Mutating a nanobody against a CMP/dCMP-type deaminase domain protein

Our target is a CMP/dCMP-type deaminase domain-containing protein from the PVC group: MVGQEEGKDDLKTRGFGKMSWVVAGLAAAWIWTAAAGAQDKLPPEQIVPTVRQPTLRKLHPEKDALVRERIELYRAKLPEQYRRRNNFAWACAKIKGMDKVEFYAHSGIQSLDDFSGKIAAELADISLKPQKGRYKALCVNQNDVVDGNDCWVRTVDTEYKIIEDMATRLPDVSVKGRIKLYTDLPPCASCWNAMKQFMAEYTNVHMSVLYRSK

Our starting binder is a nanobody of 125 residues: QVQLQESGGGTVQPGGSLKLSCSAAPEDYDILITMGWFRQAPGQEREFVAGINWDGDNTYYADSVKGRFTISRDNAMNAVYLQMNSVKAEDTAVYYCAATPFRGFVYKAEYIDYWGQGTQVTVSS

Folding the sequences together gives this model.
């Protein structure tokens, strides 16, 4: 199933969908507020520019050939209908204290409950929608508008599922390591924000994000 | 860090036209997934003006500029443009190029990762 539909249902059942509609109504105006006085901006030292964030680049056909082979190996584990639809993500993590090295997720797969036992066994290591997320996800609609009409909270997105899965395995936030994360599409606002939250918690872990060149 | 270079600001009469440009070095451009413009008048918060996704297929406009302003993107030139037509006095502001390393569109300045230095647009008769 496509994650957009299930994510939309999750948003409505979690109550944030109504809040996003209200926020989107306010945001859609984009009107100068007349209430703001002639006050100066906050002093520069009150604006904190140094939030750690992942690096981002396009997947290179030659320089990333080995990474591409791993991506396609994990994509091939999915039933055929998932291989070329919606978003797929893969990650390689070398983090002290975590035995699992490779992670993968698909935006249309939130649990294995609807799969046959054979398929569920093949996908036992896939990252799934967390029961209780650690990182805050944003409400983003089908047109990628934050708090837009019919948005849903993006706990179904592939990057979100992968970093939540990693976090369940890393009780010690001081661990050191690196993550290389590939995603078919550039990350949406929600996943980018969630990755920043992950890196703010795991301050000794570096994250590189690759996206498919179109 | 990423540097966004704005140009094209200036003074224009009501009803006139102006074109703003924002560019980045080639090594920085690949991470500028969504680009756009915000503006700030004296005593106001920065407000969204227009945005464009990485592939150029989706454009977004604030209601106050819809039909008058056009955003476009030239990935070969590593640049985004804002064509401002039929300008009004209320369009007077500092215009900031904005970019994010994520796809899609944000109305709130707090989600913007990269800012230009700003270019003044003054609409006066």
């Amino acid at each position: 199933m496509v994650g957009q539909e299930e994510g939309k249902d999750d948003l409505k059942t979690r109550g944030f969908g109504k809040m996003s509609w209200v926020v989107a109504g306010l945001a859609a105006a984009w009107i100068w507020t007349a209430a703001a006085g002639a006050q100066d901006k906050l002093p520069p030292e009150q604006i904190v520019p140094t939030v750690r964030q992942p690096t981002l680049r396009k997947l290179h056909p030659e320089k990333d050939a080995l990474v591409r082979e791993r991506i396609e190996l994990y994509r091939a584990k999915l039933p055929e209908q998932y291989r070329r639809r919606n978003n797929f993500a893969w990650a390689c993590a070398k983090i002290k204290g975590m035995d699992k090295v490779e992670f993968y997720a698909h935006s249309g797969i939130q649990s294995l409950d609807d799969f046959s036992g054979k398929i569920a066994a093949e996908l036992a290591d896939i990252s799934l929608k967390p029961q209780k997320g650690r990182y805050k996800a944003l409400c983003v609609n089908q047109n990628d508008v934050v708090d837009g009409n019919d948005c849903w909270v993006r706990t179904v997105d592939t990057e979100y599922k992968i970093i939540e899965d990693m976090a369940t395995r890393l009780p010690d936030v001081s661990v050191k390591g690196r993550i290389k994360l590939y995603t078919d599409l550039p990350p949406c606002a929600s996943c980018w924000n969630a990755m920043k939250q992950f890196m703010a918690e795991y301050t000794n872990v570096h994250m590189s994000v690759l996206y498919r060149s179109k | 860090q990423v540097q966004l270079q704005e140009s094209g600001g200036g003074t224009v009469q009501p009803g006139g036209s102006l074109k703003l440009s924002c560019s980045a070095a080639p090594e920085d451009y690949d991470i500028l997934i969504t680009m756009g413009w915000f503006r700030q008048a004296p005593g106001q918060e920065r407000e969204f003006v227009a945005g464009i996704n990485w592939d150029g297929d989706n454009t977004y406009y604030a209601d106050s500029v819809k039909g008058r302003f056009t955003i476009s993107r030239d990935n070969a030139m590593n640049a985004v443009y804002l064509q401002m037509n039929s300008v009004k006095a209320e369009d007077t502001a500092v215009y900031y190029c904005a970019a994010t390393p994520f796809r899609g569109f944000v109305y709130k300045a707090e989600y913007i990762d990269y800012w230009g230095q700003g270019t003044q647009v003054t609409v006066s008769s």

The site includes two target loops, one running from Asn143 to Asp147 and the other from Leu185 to Cys188. A helix adds Ala189, Trp192 and Lys196, and strands add Leu56, Lys58 and Tyr211. Numbering is sequential along each chain and follows no antibody scheme.

Every structure and every effect on binding here is a computed prediction, with nothing measured. All mutations are in the binder, and each mutant is built from and compared with the best design so far, the incumbent.

We begin with N53R/Y107F. Asn53, in CDR2, has no steady contact, while Tyr107, in CDR3, rests on the target's Val145. The binder with these mutations roughly matches the incumbent in predicted binding, so neither is kept. Arg53 forms a salt bridge with target Asp144, and Phe107 stays on Val145. But the pose shifts, and the binder's Tyr60 loses its hydrogen bond to the backbone of target Asn143, so gains and losses may cancel.

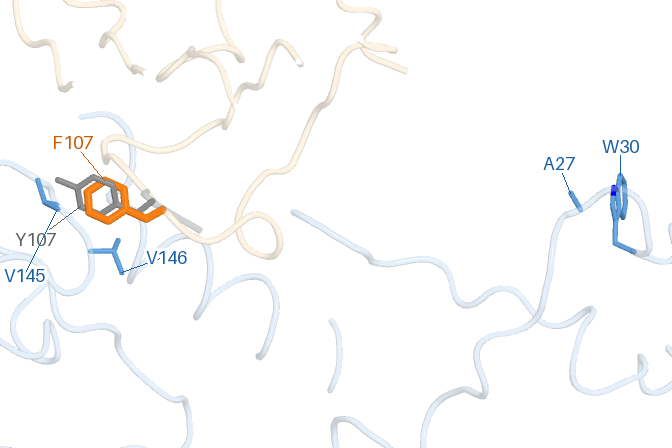
Here is Y107F, with the old side chain in gray, the new one in orange, and target residues including Val145 and Val146 in blue. In every panel, a dashed line is a polar contact in that particular model; the discussion ignores those that don't recur across predictions.

Next comes V106A/Y107F/I112Y, all in CDR3. Val106 lies against target Val146, Tyr107 against target Val145, and Ile112 has no regular partner. Carrying these mutations, the binder is predicted to attach more firmly, and it becomes the incumbent. The pose is different, yet Ala106 and Phe107 meet the same valines and Tyr112 finds no steady contact. Nonpolar side chains suit those valines, but the contacts do not explain the gain.

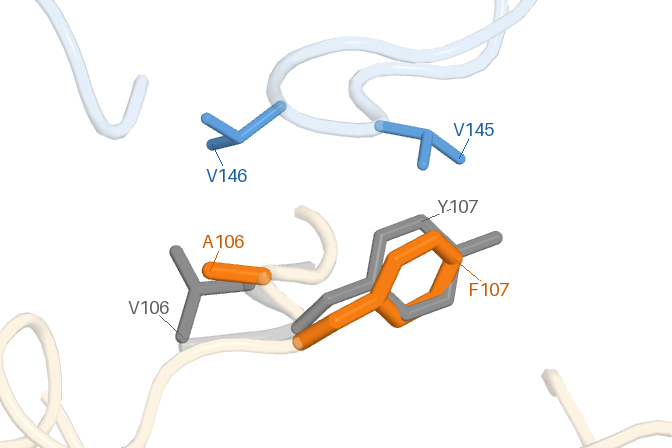
Y107F and V106A appear beside target Val145 and Val146, with the old binder laid onto the new pose.

Now take D30E/N53R. Asp30, in CDR1, touches target Arg57 and Lys58 and makes backbone-mediated hydrogen bonds with Lys58 and Tyr211; the binder's Asn53 is still unengaged. This mutant is computed to be the stronger binder, and both mutations carry forward. In another new pose, Glu30 bonds through its backbone to target Lys214, and Arg53 hydrogen-bonds to the backbone of target Asn143. Arginine's reach may help, though the earlier mutant containing it gained nothing, so we cannot credit it alone.

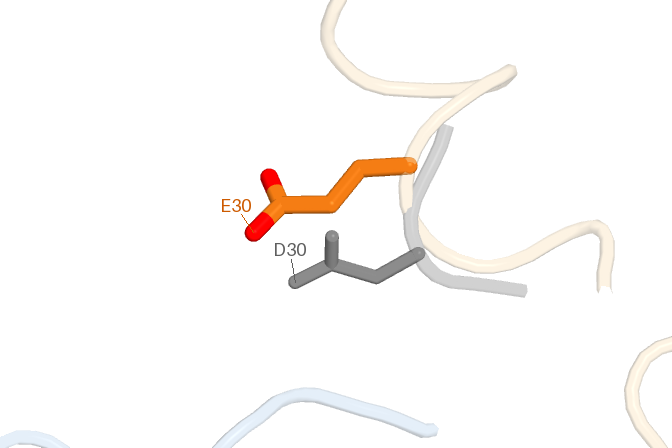
D30E is shown with the old binder laid onto the new pose and no target residue near enough to draw.

Y29V/L32N changes two CDR1 residues, neither in steady contact with the target. What it produces is tighter predicted binding, and it takes over as incumbent. Asn32 now hydrogen-bonds to target Tyr211, while a shift in pose takes the binder's Ile31 off target Leu56 and its Trp54 off target Lys214. An amide offers a bond that leucine's side chain cannot, a plausible source of the gain, although Val29 may contribute indirectly.

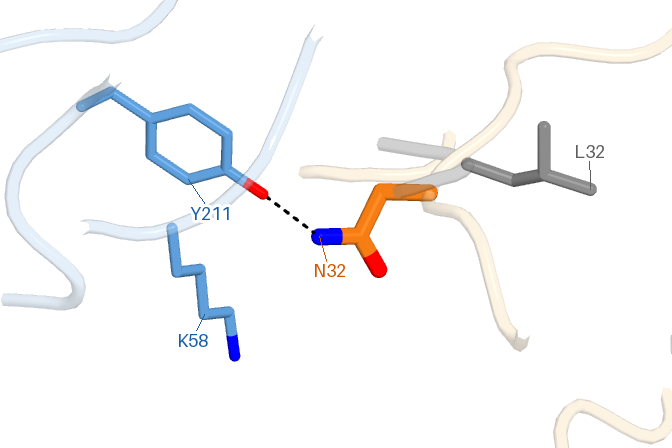
L32N is shown with target Lys58 and Tyr211.

T100I/P101A/R103H returns us to CDR3. Thr100 grazes target Trp192, and Pro101 sits against it. Arg103 lies along target Leu185, Pro186 and Cys188, forms a salt bridge with Asp144 despite the nearby positive charge of Arg154, and hydrogen-bonds to the backbone at Pro186 and Pro187. This mutant is expected to bind far more weakly than the incumbent. Ala101 still meets Trp192, and His103 hydrogen-bonds to Asp144, but the salt bridge and the Pro186 bond are gone. Histidine, shorter and mostly neutral, probably ties the two target loops together less well.

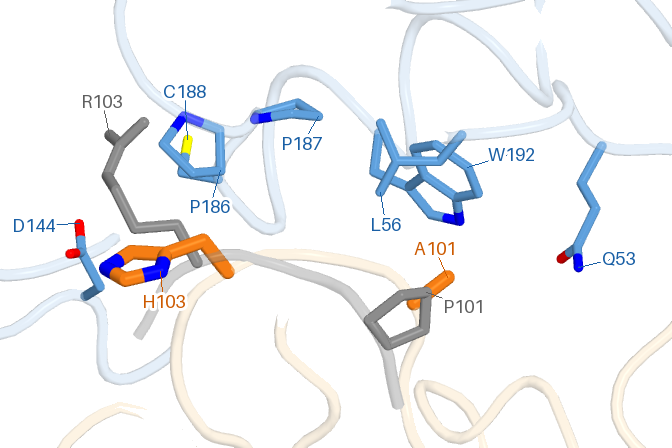
R103H and P101A are shown with target residues including Asp144, Pro186, Pro187 and Trp192.

Consider Y111A/D113N, further along CDR3. Tyr111 leans on target Leu138, while Asp113 hydrogen-bonds to target Trp192 and pairs with the charge of Lys196. In modelled binding, these mutations make the binder far inferior to the incumbent. The pose changes, Ala111 has no steady contact, and Asn113 only brushes target Ile47 and Lys196. Losing the ring, the negative charge or both could be responsible.

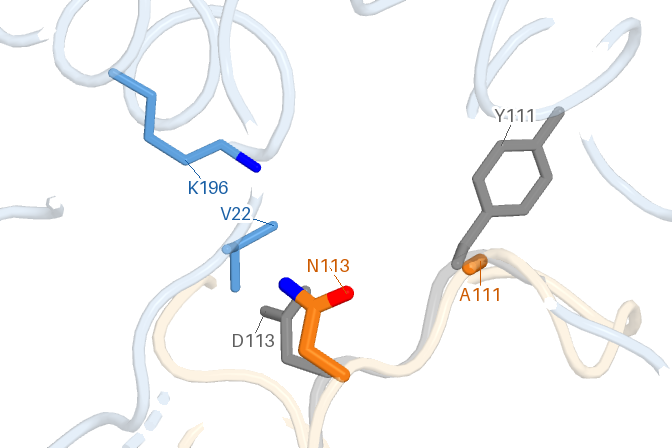
D113N and Y111A appear with target Val22 and Lys196, the old binder laid onto the new pose.

F105K/D113N pairs the same change at Asp113, the partner of target Trp192 and Lys196, with one at CDR3's Phe105, which bonds backbone to backbone with target Asp144 and Val146. The binder with this pair is predicted to underperform the incumbent by a wide margin. No reliable pose emerges, so we cannot read new contacts. The lost charge at 113 is again a suspect, but lysine might also unsettle the loop.

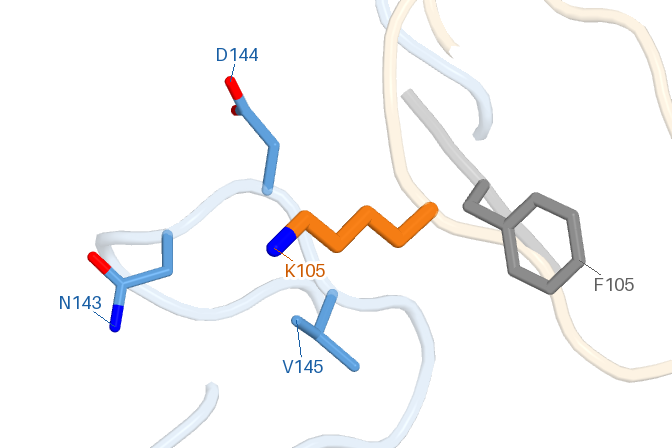
F105K is shown with target Asn143, Asp144 and Val145.

In R103Y/Y114S, we replace the arginine spanning target Asp144 and Pro186, and a CDR3 tyrosine that hydrogen-bonds to target Gln53. Carrying these, the binder is expected to attach much less firmly. Tyr103 keeps contact with Pro186 and the backbone bond to target Pro187 but loses Asp144, and Ser114 holds nothing steadily. Presumably a neutral ring cannot replace the charge, and serine is too short to reach Gln53.

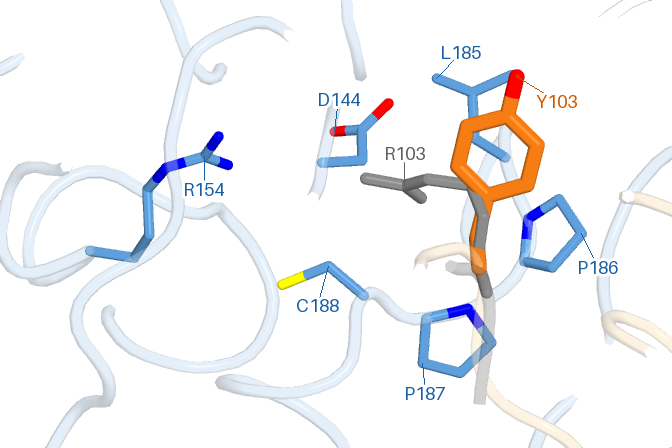
R103Y is shown with target Asp144, Arg154 and Leu185 through Cys188.

Then we have A106W/D113A. Ala106 touches target Val146, and Asp113 holds target Trp192 and Lys196. Set against the incumbent, this mutant is predicted to be much the weaker binder. In a different pose, Trp106 spreads over target Leu138, Val146 and Ala189, while Ala113 merely skims target Gln53. The extra nonpolar contact may fail to repay the lost salt bridge, or the bulk may itself displace the loop.

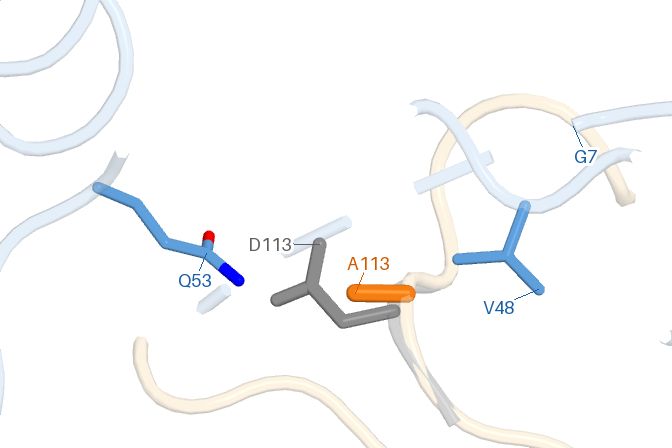
D113A appears with target Gly7, Val48 and Gln53, the old binder laid onto the new pose.

R103F/A106V replaces the arginine paired with target Asp144 and restores valine where alanine meets target Val146. What this produces is far weaker computed binding. The pose is too uncertain to interpret. Since valine was compatible with the starting interface, suspicion falls more on Phe103, whose side chain offers neither charge nor hydrogen bonds.

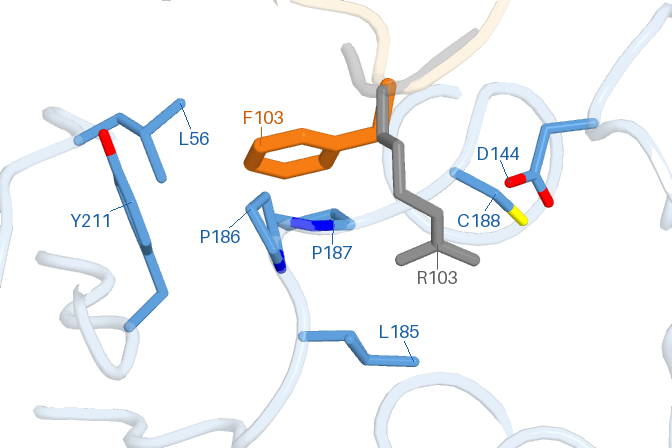
R103F is shown with the mutant laid onto the earlier design's pose, near target residues including Asp144, Pro186 and Tyr211.

Now A106Y/K108H/D113N, all in CDR3. Ala106 rests on target Val146, Lys108 scarcely reaches target Asp147, and Asp113 engages target Trp192 and Lys196. The mutant is expected to show much weaker binding than the incumbent. The binder sits differently, with Tyr106 on target Val146 and Ala189, His108 unengaged, and Asn113 just brushing target Gln53. Asparagine has nearly aspartate's shape, so its recurrence in weaker mutants suggests that the charge matters.

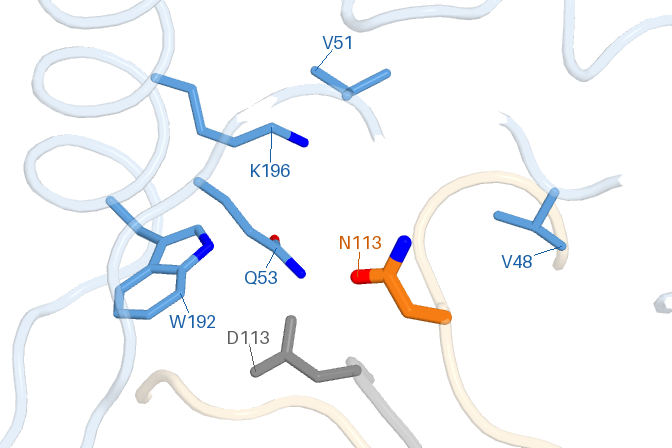
D113N is shown with target residues including Gln53, Trp192 and Lys196.

With F102L/R103K/F107Y, we alter CDR3's Phe102, which covers target Cys188, Ala189 and Trp192, along with Arg103 between the two target loops and Phe107 on target Val145. In predicted binding, this leaves the binder far inferior to the incumbent. Leu102 retains only Ala189, Lys103 touches only target Pro187, and Tyr107 stays on Val145. As the pose shifts, the binder's Tyr114 also loses its bond to target Gln53. Lysine's charge apparently cannot reproduce the bonding of arginine's flat guanidinium group, and leucine covers less surface than a ring.

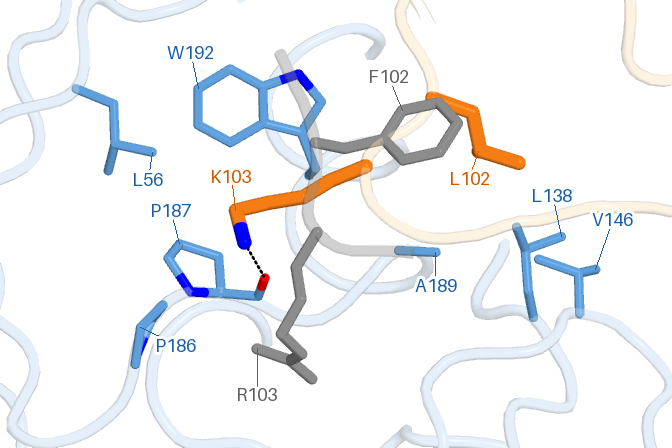
R103K and F102L are shown with target residues including Pro186, Pro187, Ala189 and Trp192.

F102R/Y112L changes the ring on target Cys188, Ala189 and Trp192, together with Tyr112, which has no steady partner. This binder is predicted to underperform the incumbent, plainly though not drastically. The pose shifts, and Arg102 keeps Ala189 and Trp192 but loses Cys188. Its long chain and flat tip may partly imitate phenylalanine against the tryptophan.

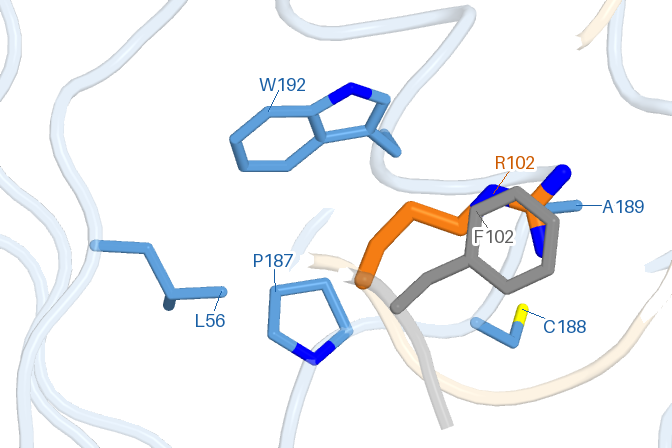
F102R appears with target residues including Cys188, Ala189 and Trp192, the old binder laid onto the new pose.

Take Y60G/P101G. Tyr60, in CDR2, lightly touches target Val145, and Pro101 lies against target Trp192. The mutant is modelled as by far the weaker binder. Gly60 has no steady contact, Gly101 only grazes target Leu56, Pro187 and Trp192, and the binder's Arg53 loses its bond to target Asn143. The glycines probably loosen both binder loops as well as removing contact surface.

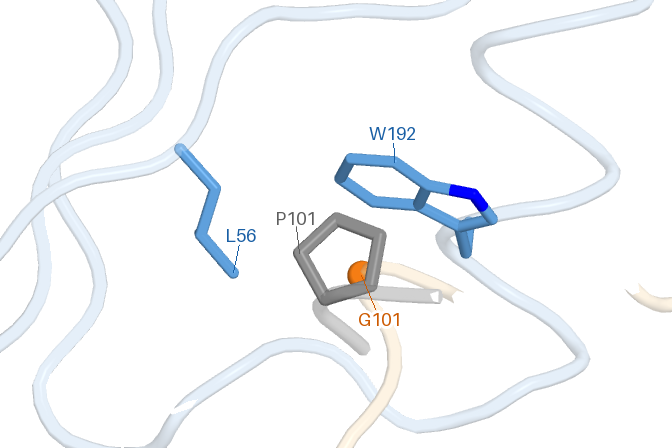
P101G appears with target Leu56 and Trp192, the old binder laid onto the new pose.

Y60A/Y114G replaces the tyrosine that brushes target Val145 and the one bonded to target Gln53. Carrying these mutations, the binder is predicted to attach far less firmly. The pose changes, and neither new residue makes steady contact. The lost Gln53 bond may matter, and Tyr60 may give more support than its light contact suggests.

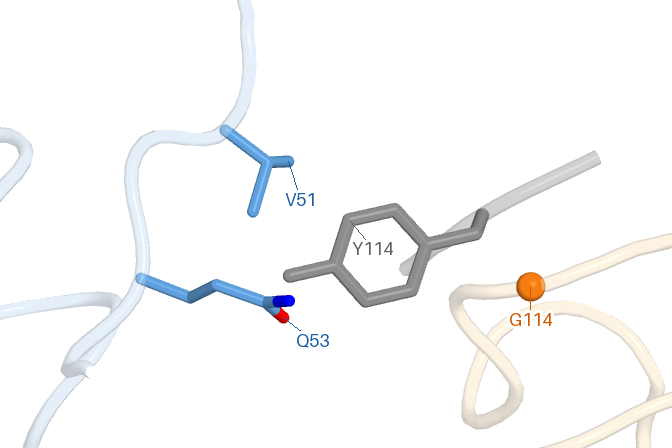
Y114G is shown with target Val51 and Gln53.

The best design overall therefore carries Y29V/D30E/L32N/N53R/V106A/Y107F/I112Y. It is predicted to bind far better than the start, with a confidently modelled interface, and it reads: QVQLQESGGGTVQPGGSLKLSCSAAPEDVEINITMGWFRQAPGQEREFVAGIRWDGDNTYYADSVKGRFTISRDNAMNAVYLQMNSVKAEDTAVYYCAATPFRGFAFKAEYYDYWGQGTQVTVSS

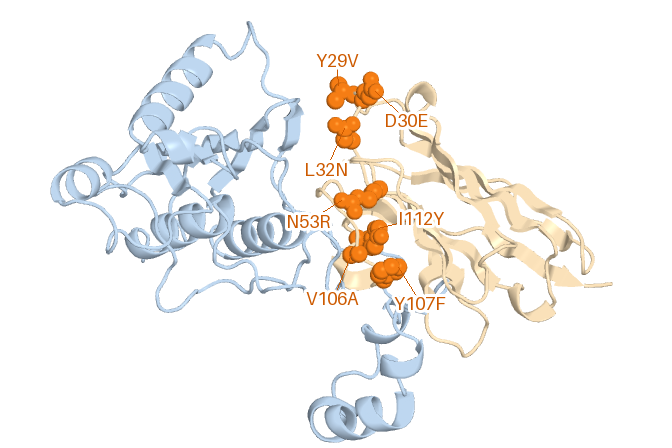
The whole complex shows the target in pale blue and the binder in pale orange, with side chains that differ from the start as orange spheres.

So what does this target want? The predictions favor an interface carried by CDR3, though every mutant combines mutations, so each position's role is an inference. They favor arginine at binder position 103, linking target Asp144 to the backbone around Pro186, and aspartate at 113, facing target Trp192 and Lys196. They also favor proline at 101 and phenylalanine at 102 against that tryptophan, and tyrosines at 111 and 114 for target Leu138 and Gln53.

Along the target's Asp144 to Val146, the favored arrangement is backbone pairing from the binder's Phe105, a small nonpolar residue at 106 and an aromatic one at 107. Outside CDR3, the binder's Asn32 bonds to target Tyr211, its Arg53 reaches target Asn143 and Asp144, and its Trp54 rests on target Pro186.

The predictions argue against replacing the binder's Arg103, even with lysine, neutralizing Asp113, giving up the rings at 101 and 102, or trimming the tyrosines at 60, 111 and 114. Extra bulk at 106 does not rescue a binder lacking Asp113. The predicted gains all come from keeping that core and adjusting the residues around it.